User: What chemical problem does this site pose? The target is a response regulatory domain-containing protein from Chloroflexota, possibly just one domain of it, and the binder is a nanobody.

Target sequence: MEIVIVSPESRRRDNLISMLESIVPPSSIKMVELCGDVEKLANPANPAIVFIDYREPEKCIDKDISSLIMNHAIHYIVLLVSRNGPSAHFTHYSSCELIYDEISIEMLKHLLRNVQLKSN

Starting nanobody: QVQLQESGGGLVQAGGSLRLSCAASGSTSSIDVMGWYRQAPGKEREQVAGILRSGLTRYADSVKGRFTISRDNDTVYLQMNSLKPEDTAVYYCAAKAPVPGNPYARENYWGQGTQVTVSS

A model of the two together, with the target as the first chain:
């Protein structure tokens, strides 16, 4: 299982990486700036959980997120969203979760524990 | 558990058409996504087309306008028109479904693959 972060360089990205490194091996964490680059890292034999900084939507448009939802190598998507941003229609997909507030280490531990229980 | 049965592969001349079928059985009501992947010799497996339960579809750029995915209950079809030698590959039916009792986990199910060969 790999973790892919879609975000430009930022303090928010660095904080997320730091929290993740306390839970999983750093070698399982990958970073890209564009949703289109996620497909280069994930394949069905090495599935991924994707964290997307959706507060800058020109980097990942809605079509890109729909494509990731349809990708069999992508098991779960966490959208980090602004309360004023365009996000509501993704609540219809069971493999996609929206986080409006800062994500906590306890939320990450809960999410990652449950997903890692069933890899085969 | 989901079982996938593919049919419709074969040999065809360039410019010709084939229709692939994939029948799903078992716990099919839980399937989020169905679709087709292909793998040519010496290349990585790639997504060709996907379809959500809602009917939303996606296609790889290399097949847009030539291939059509459709769904009738638990059977998914791939109509392949204007076939090119570059379309030669093993085509795999795929399904992605949630793991029972774990809303954050997904399981991928695969067919055995069907060979499509396009001669020039």
């Amino acid at each position: 299982m790999e973790i892919v972060i879609v975000s430009p360089e930022s303090r928010r990205r660095d904080n997320l990486i730091s929290m993740l490194e306390s839970i999983v091996p750093p070698s399982s964490i990958k970073m890209v700036e564009l949703c289109g680059d996620v497909e280069k890292l994930a394949n069905p034999a090495n599935p991924a959980i994707v964290f997307i900084d959706y507060r800058e939507p020109e980097k990942c448009i809605d079509k890109d997120i729909s494509s990731l939802i349809m990708n069999h190598a992508i098991h779960y998507i966490v959208l980090l969203v602004s309360r004023n941003g365009p996000s509501a229609h993704f609540t219809h997909y069971s493999s996609c979760e929206l986080i409006y507030d800062e994500i906590s280490i306890e939320m990450l531990k809960h999410l990652l524990r449950n997903v890692q229980l069933k890899s085969n | 558990q989901v079982q996938l049965q593919e049919s419709g592969g074969g040999l065809v001349q360039a410019g010709g058409s084939l229709r692939l079928s994939c029948a799903a059985s078992g716990s099919t009501s839980s399937i989020d996504v169905m679709g087709w992947y292909r793998q040519a010799p010496g290349k990585e497996r790639e997504q060709v087309a996907g379809i959500l339960r809602s009917g939303l579809t996606r296609y790889a750029d290399s097949v847009k306008g030539r291939f059509t995915i459709s769904r009738d209950n638990d059977t998914v079809y791939l109509q392949m028109n204007s076939l090119k030698p570059e379309d030669t590959a093993v085509y795999y039916c795929a399904a992605k479904a949630p793991v029972p009792g774990n809303p954050y986990a997904r399981e991928n199910y695969w067919g055995q693959g069907t060979q499509v060969t396009v001669s020039s």

Model: The site mixes helix and loop, with greasy side chains beside polar ones and exposed backbone. A binder has to cover the greasy parts while replacing the hydrogen bonds that polar groups give up with water. All structures and outcomes here are computed, not measured. Numbering is sequential along each chain, with no antibody scheme.

User: The first trial puts glutamate in place of the binder's Asp32, which grazes target Ser94, and leucine in place of Pro98, which has no steady contact. Does predicted binding improve?

Model: Yes, greatly, and this becomes the current lead. Glu32 hydrogen-bonds to target Ser94, while Leu98 only brushes it. Glutamate's extra carbon probably brings the carboxylate within reach, though this trial cannot divide the credit.

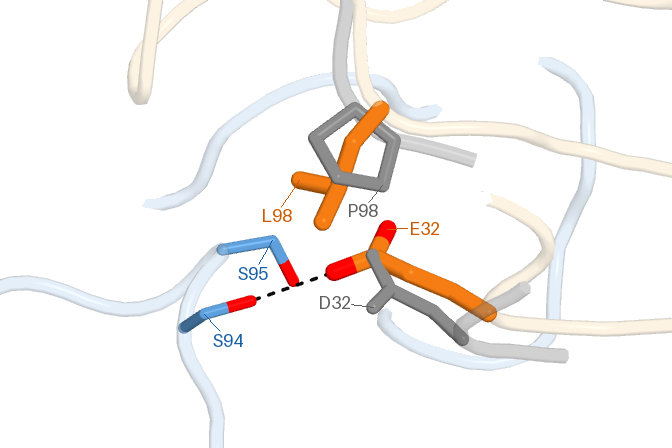
Glutamate in place of Asp32 and leucine in place of Pro98 near target Ser94 and Ser95, with old side chains gray, new ones orange and target residues blue. Throughout, dashed lines are the polar contacts of just the one model drawn; only those that persist from model to model count as bonds in the text.

User: What is the expected effect of tyrosine in place of Leu98, which brushes target Ser94, with phenylalanine in place of Asn102, which hydrogen-bonds to the backbone of target Asn114 and Leu117?

Model: It is expected to diminish binding. Tyr98 finds no steady partner, and Phe102 only skims target Asn114. A phenyl ring cannot supply the amide's hydrogen bonds, which may explain the decline.

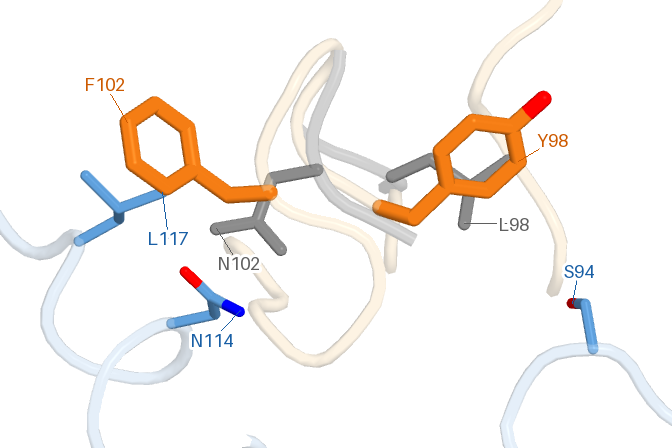
Phenylalanine in place of Asn102 and tyrosine in place of Leu98, with target Ser94, Asn114 and Leu117.

User: Binder Pro103, in CDR3, lightly touches target Tyr76 and Ser94. Is glutamate in its place an improvement?

Model: No, predicted binding is neither better nor worse, so the current lead stays. Glu103 merely grazes target Tyr76, suggesting that this side chain contributes little.

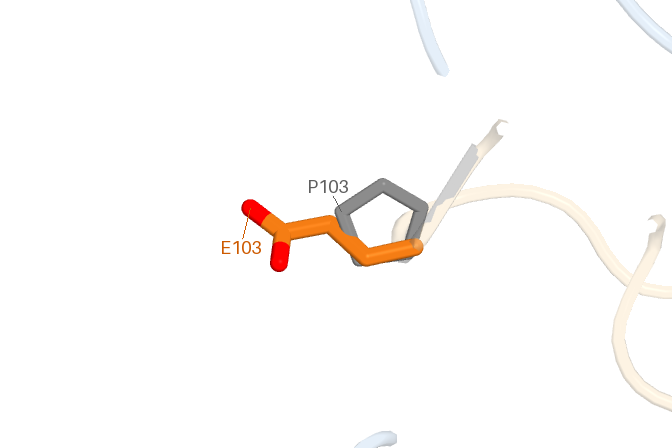
Glutamate in place of Pro103, with no target residue near enough to draw.

User: Binder Glu32 bonds to target Ser94, and Asn102 to the target's backbone. With serine in place of Glu32 and threonine in place of Asn102, should we expect improvement?

Model: No, expect a large decline. The variant has no reliably predicted pose, so its contacts cannot be read. Both side chains are shorter and may fall short of their partners.

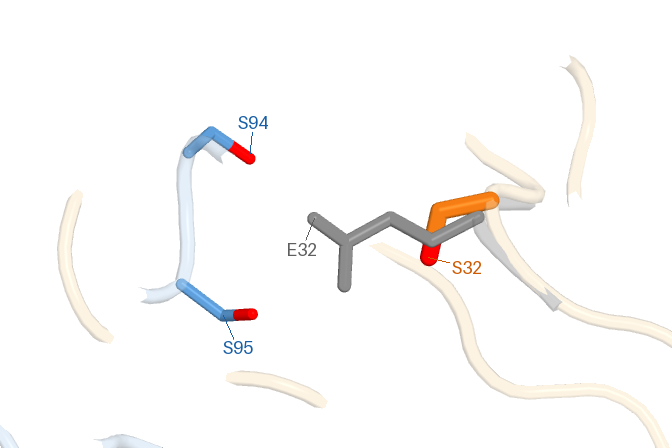
Serine in place of Glu32 near target Ser94 and Ser95, with the variant laid onto the earlier design's pose.

User: Take serine in place of binder Leu56, which rests on target Met70, and tyrosine in place of Glu107, which skims target His75 and Lys118. Does binding improve?

Model: No, predicted binding declines. Tyr107 lies against target Lys118, Ser119 and Asn120, but Ser56 hardly reaches Met70, and binder Arg106 and Asn108 lose their hydrogen bonds to target His75. The new contacts at the target's tail apparently do not repay these losses.

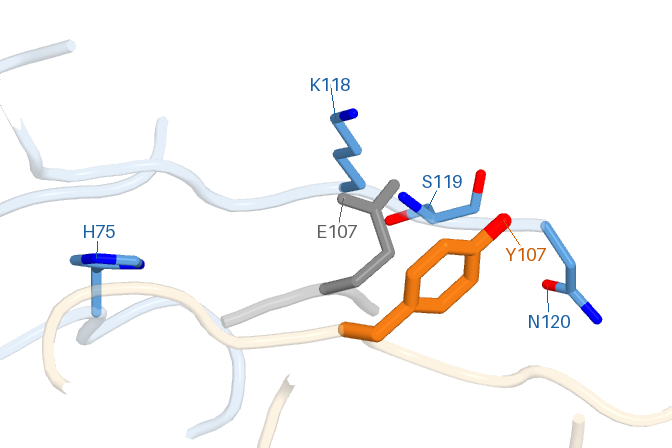
Tyrosine in place of Glu107, with target His75, Lys118, Ser119 and Asn120.

User: What should threonine in place of binder Glu32, the partner of target Ser94, do by itself?

Model: It is expected to diminish binding sharply. Thr32 only grazes target Ser94, and the same bonds to target His75 disappear. This single replacement shows that position 32 matters, probably through glutamate's reach and its ability to accept hydrogen bonds.

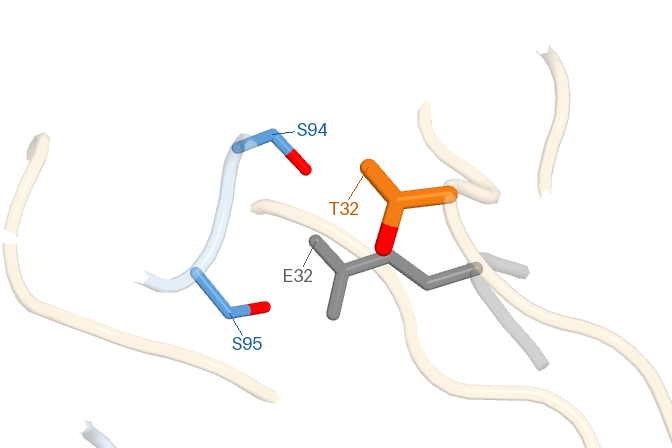
Threonine in place of Glu32, with target Ser94 and Ser95.

User: Is it an improvement to have valine in place of binder Met34, which brushes target His72, and alanine in place of Leu52, which sits against target Met70?

Model: Yes, a predicted improvement, and both replacements enter the current lead. Each keeps its predecessor's contact, while the backbone of binder Val33 and the side chain of Tyr37 gain hydrogen bonds to target His72. Less bulk may let the target's loop settle closer, though either replacement could be responsible.

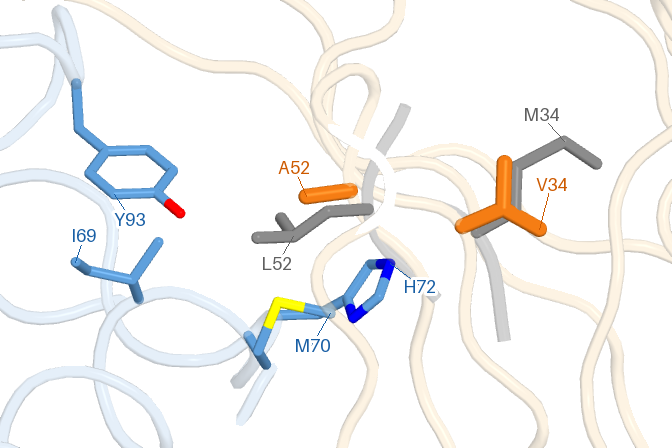
Alanine in place of Leu52 and valine in place of Met34, with target Ile69, Met70, His72 and Tyr93.

User: Binder Gly35 lies just beside target His72, and Ser54 hydrogen-bonds to target Tyr93. With glutamate in place of Gly35 and asparagine in place of Ser54, should the binder improve?

Model: No, expect a steep decline. Glu35 bonds to target His72, but Asn54 loses the bond to Tyr93. Binder Val33, Tyr37 and Gln47 also lose hydrogen bonds to target His72 and Met70. Glutamate may be filling space that the histidine needs.

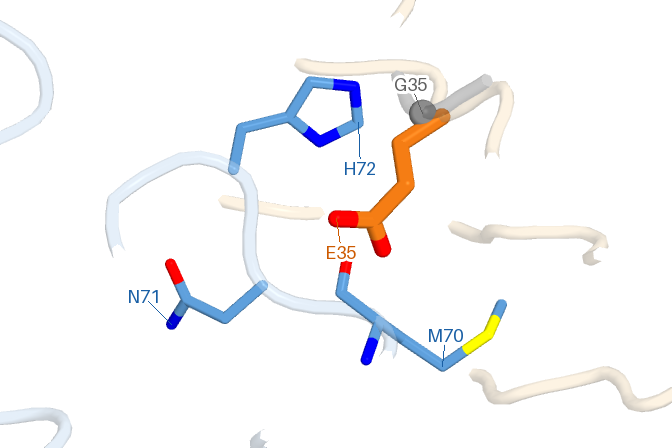
Glutamate in place of Gly35, with target Met70, Asn71 and His72.

User: Binder Val99 leans on target Lys118, while Arg106 lies along target His75 and Ser95 and bonds to Ser94. Does isoleucine in place of Val99, with asparagine in place of Arg106, improve binding?

Model: No, predicted binding falls greatly, and no dependable pose emerges. Losing arginine's length and charge is the more drastic change, so it is the likelier cause, though this trial does not isolate it.

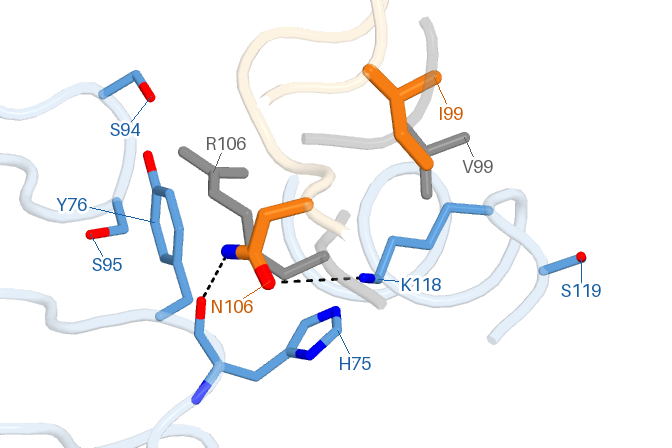
Asparagine in place of Arg106 and isoleucine in place of Val99, with target His75, Tyr76, Ser94, Ser95, Lys118 and Ser119.

User: What is the expected effect of alanine in place of Gly50, a CDR2 residue that just reaches target Met70?

Model: It is expected to enhance binding, and it joins the current lead. The added methyl group presses against target Met70, probably filling a small gap beside that greasy side chain. The gain comes despite binder Arg106 losing its bond to the backbone of target Ser94.

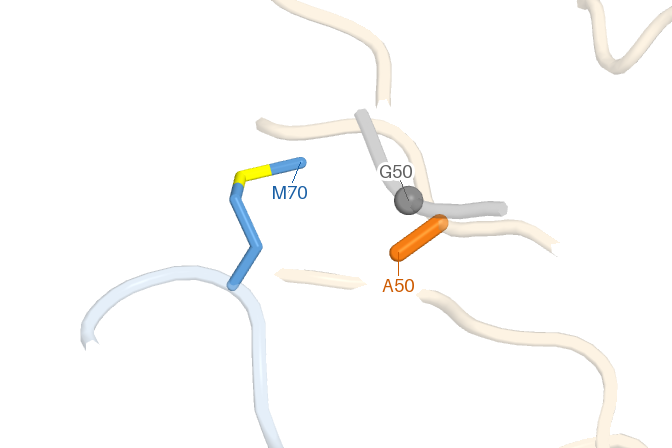
Alanine in place of Gly50, with target Met70.

User: Binder Tyr104 covers target Tyr76, Leu111, Asn114 and Val115 and bonds to His110. Binder Asn108 bonds to target His75 and the backbone of Pro44 and His72. Is leucine in place of Tyr104, with histidine in place of Asn108, an improvement?

Model: No, it is a large predicted regression. Leu104 loses target Leu111 and, lacking a hydroxyl, His110. His108 keeps the bond to target His75 and meets Pro47, but gives up the backbone bonds. Either loss could account for the result.

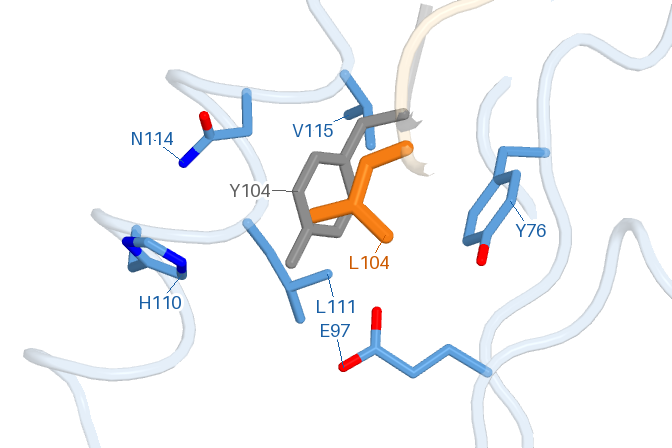
Leucine in place of Tyr104, with target Tyr76, Glu97, His110, Leu111, Asn114 and Val115.

User: If we introduce only lysine in place of binder Arg106, which contacts target His75, Ser94 and Ser95, should we expect improvement?

Model: No, expect a large decline. Lys106 still rests on target His75 and bonds to Ser95, but its hydrogen bonds to Ser94 and His75 are gone. Since the charge is unchanged, arginine's reach and flat, hydrogen-bonding guanidinium group are probably what count.

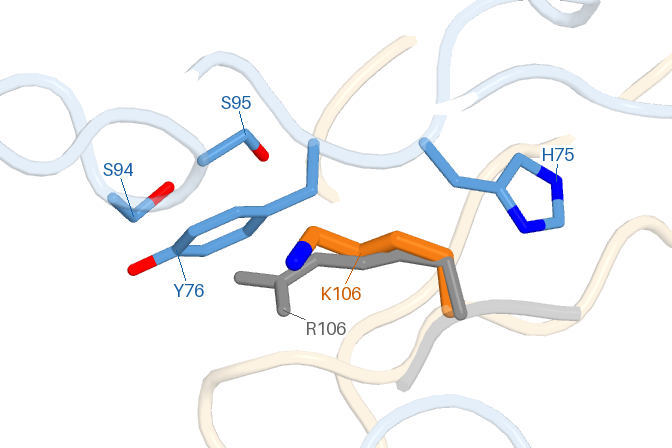
Lysine in place of Arg106, with target His75, Tyr76, Ser94 and Ser95.

User: Binder Pro100 makes glancing contact with target Ser119. Does serine in its place improve binding?

Model: No, predicted binding is on a par, and the current lead is kept. Ser100 has no steady partner, so the position appears peripheral. Binder Lys96 loses some contact with target His72 and His75, at no evident cost.

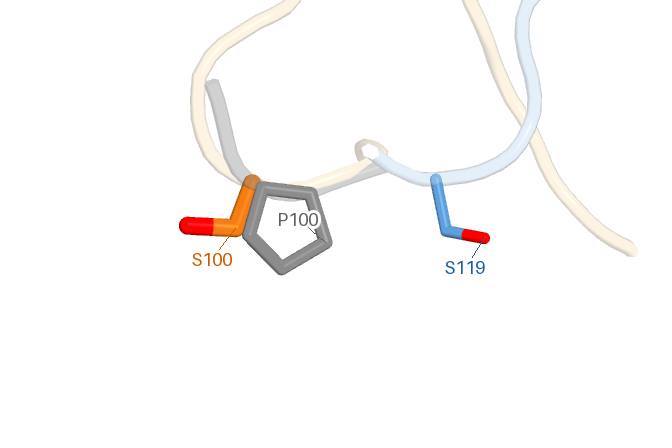
Serine in place of Pro100, with target Ser119.

User: What is the expected effect of phenylalanine in place of binder Ala52, which sits against target Met70?

Model: It is expected to diminish binding greatly. Phe52 touches more of the target, reaching Ile69 and Tyr93 as well as Met70, so the contacts alone do not explain the drop. Crowding is plausible, and would fit the earlier gain when alanine and Val34 arrived together.

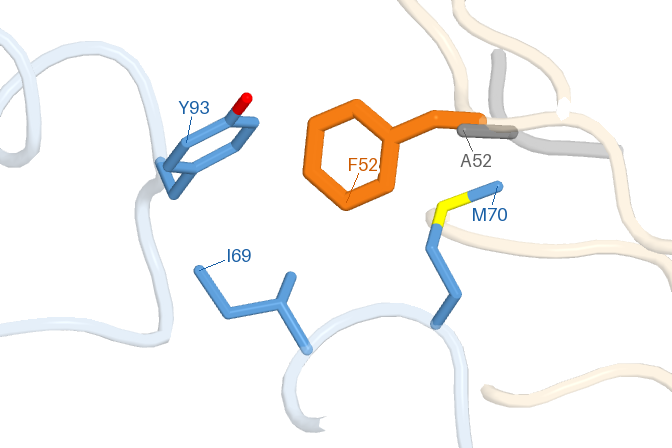
Phenylalanine in place of Ala52, with target Ile69, Met70 and Tyr93.

User: Is it an improvement to put serine in place of binder Thr57, which skims target Met70, and glutamine in place of Asn102, which bonds to the backbone of target Asn114 and Leu117?

Model: No, it is a predicted regression. Ser57 behaves much like threonine, but Gln102 loses the backbone bonds, and binder Tyr104 slips off target Asn114 and Val115. The amide seems to need asparagine's exact length, although position 102 is never changed alone.

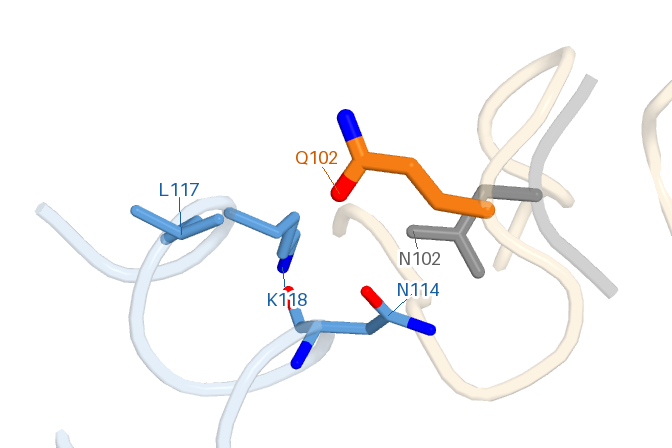
Glutamine in place of Asn102, with target Asn114, Leu117 and Lys118.

User: Should the binder improve with aspartate in place of Glu32, the partner of target Ser94, and leucine in place of Tyr104, which spans target Tyr76 and the neighbouring helix?

Model: No, expect a large decline. Asp32 keeps the charge but only brushes target Ser94 and Ser95, while Leu104 loses target His110, Leu111 and Val115. Both are probably too short, though their effects cannot be separated here.

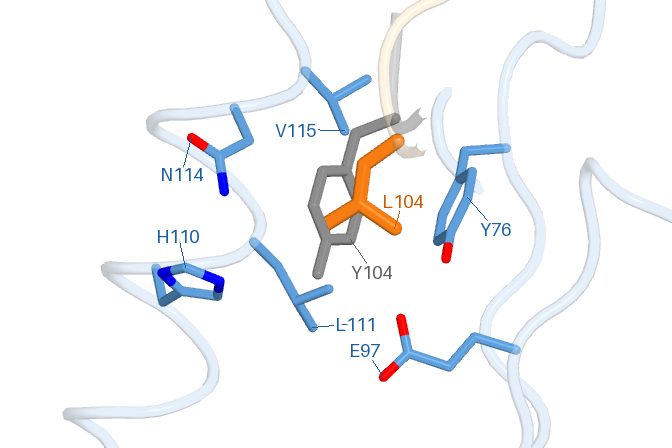
Leucine in place of Tyr104, shown with target Tyr76, Glu97, His110, Leu111, Asn114 and Val115.

User: Which design comes out best overall?

Model: The one carrying Glu32, Val34, Ala50, Ala52 and Leu98. It is predicted to bind far better than the starting nanobody, and its interface is modelled with confidence.

Final sequence: QVQLQESGGGLVQAGGSLRLSCAASGSTSSIEVVGWYRQAPGKEREQVAAIARSGLTRYADSVKGRFTISRDNDTVYLQMNSLKPEDTAVYYCAAKALVPGNPYARENYWGQGTQVTVSS

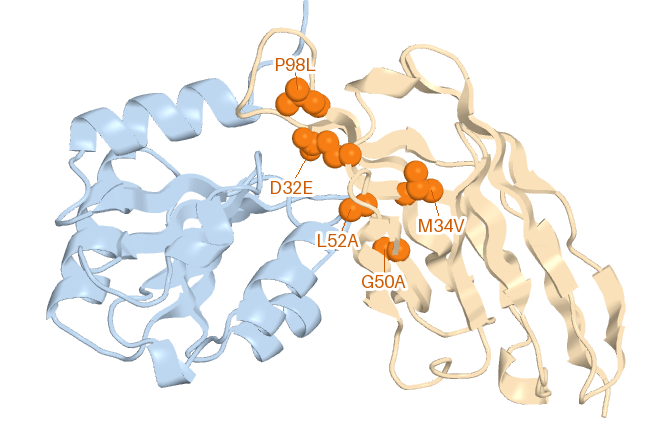
The whole final complex, with the target pale blue, the binder pale orange and side chains that differ from the start as orange spheres.

User: What does this target want from a binder?

Model: The predictions favor a close, uncrowded fit around target Met70 and His72. The methionine is cradled by binder Val33, Ala50, Ala52, Leu56 and Arg58, with small nonpolar side chains preferred at 50 and 52. The histidine and its loop take hydrogen bonds from binder Tyr37, Gln47, Lys96 and Asn108.

Target Ser94 favors long polar partners, namely glutamate at binder position 32 and arginine at 106. Along the target's final helix, the predictions point to tyrosine at 104 for its ring and hydroxyl, and asparagine at 102 for backbone bonds, though that evidence comes from paired replacements. Binder positions 100 and 103 tolerate the changes tried.

The predictions argue against bulk at 52 and probably 35, shorter side chains at 32 and 104, and lysine as a stand-in for Arg106. They also warn against gaining new contacts at the expense of the hydrogen bonds around target His72 and His75.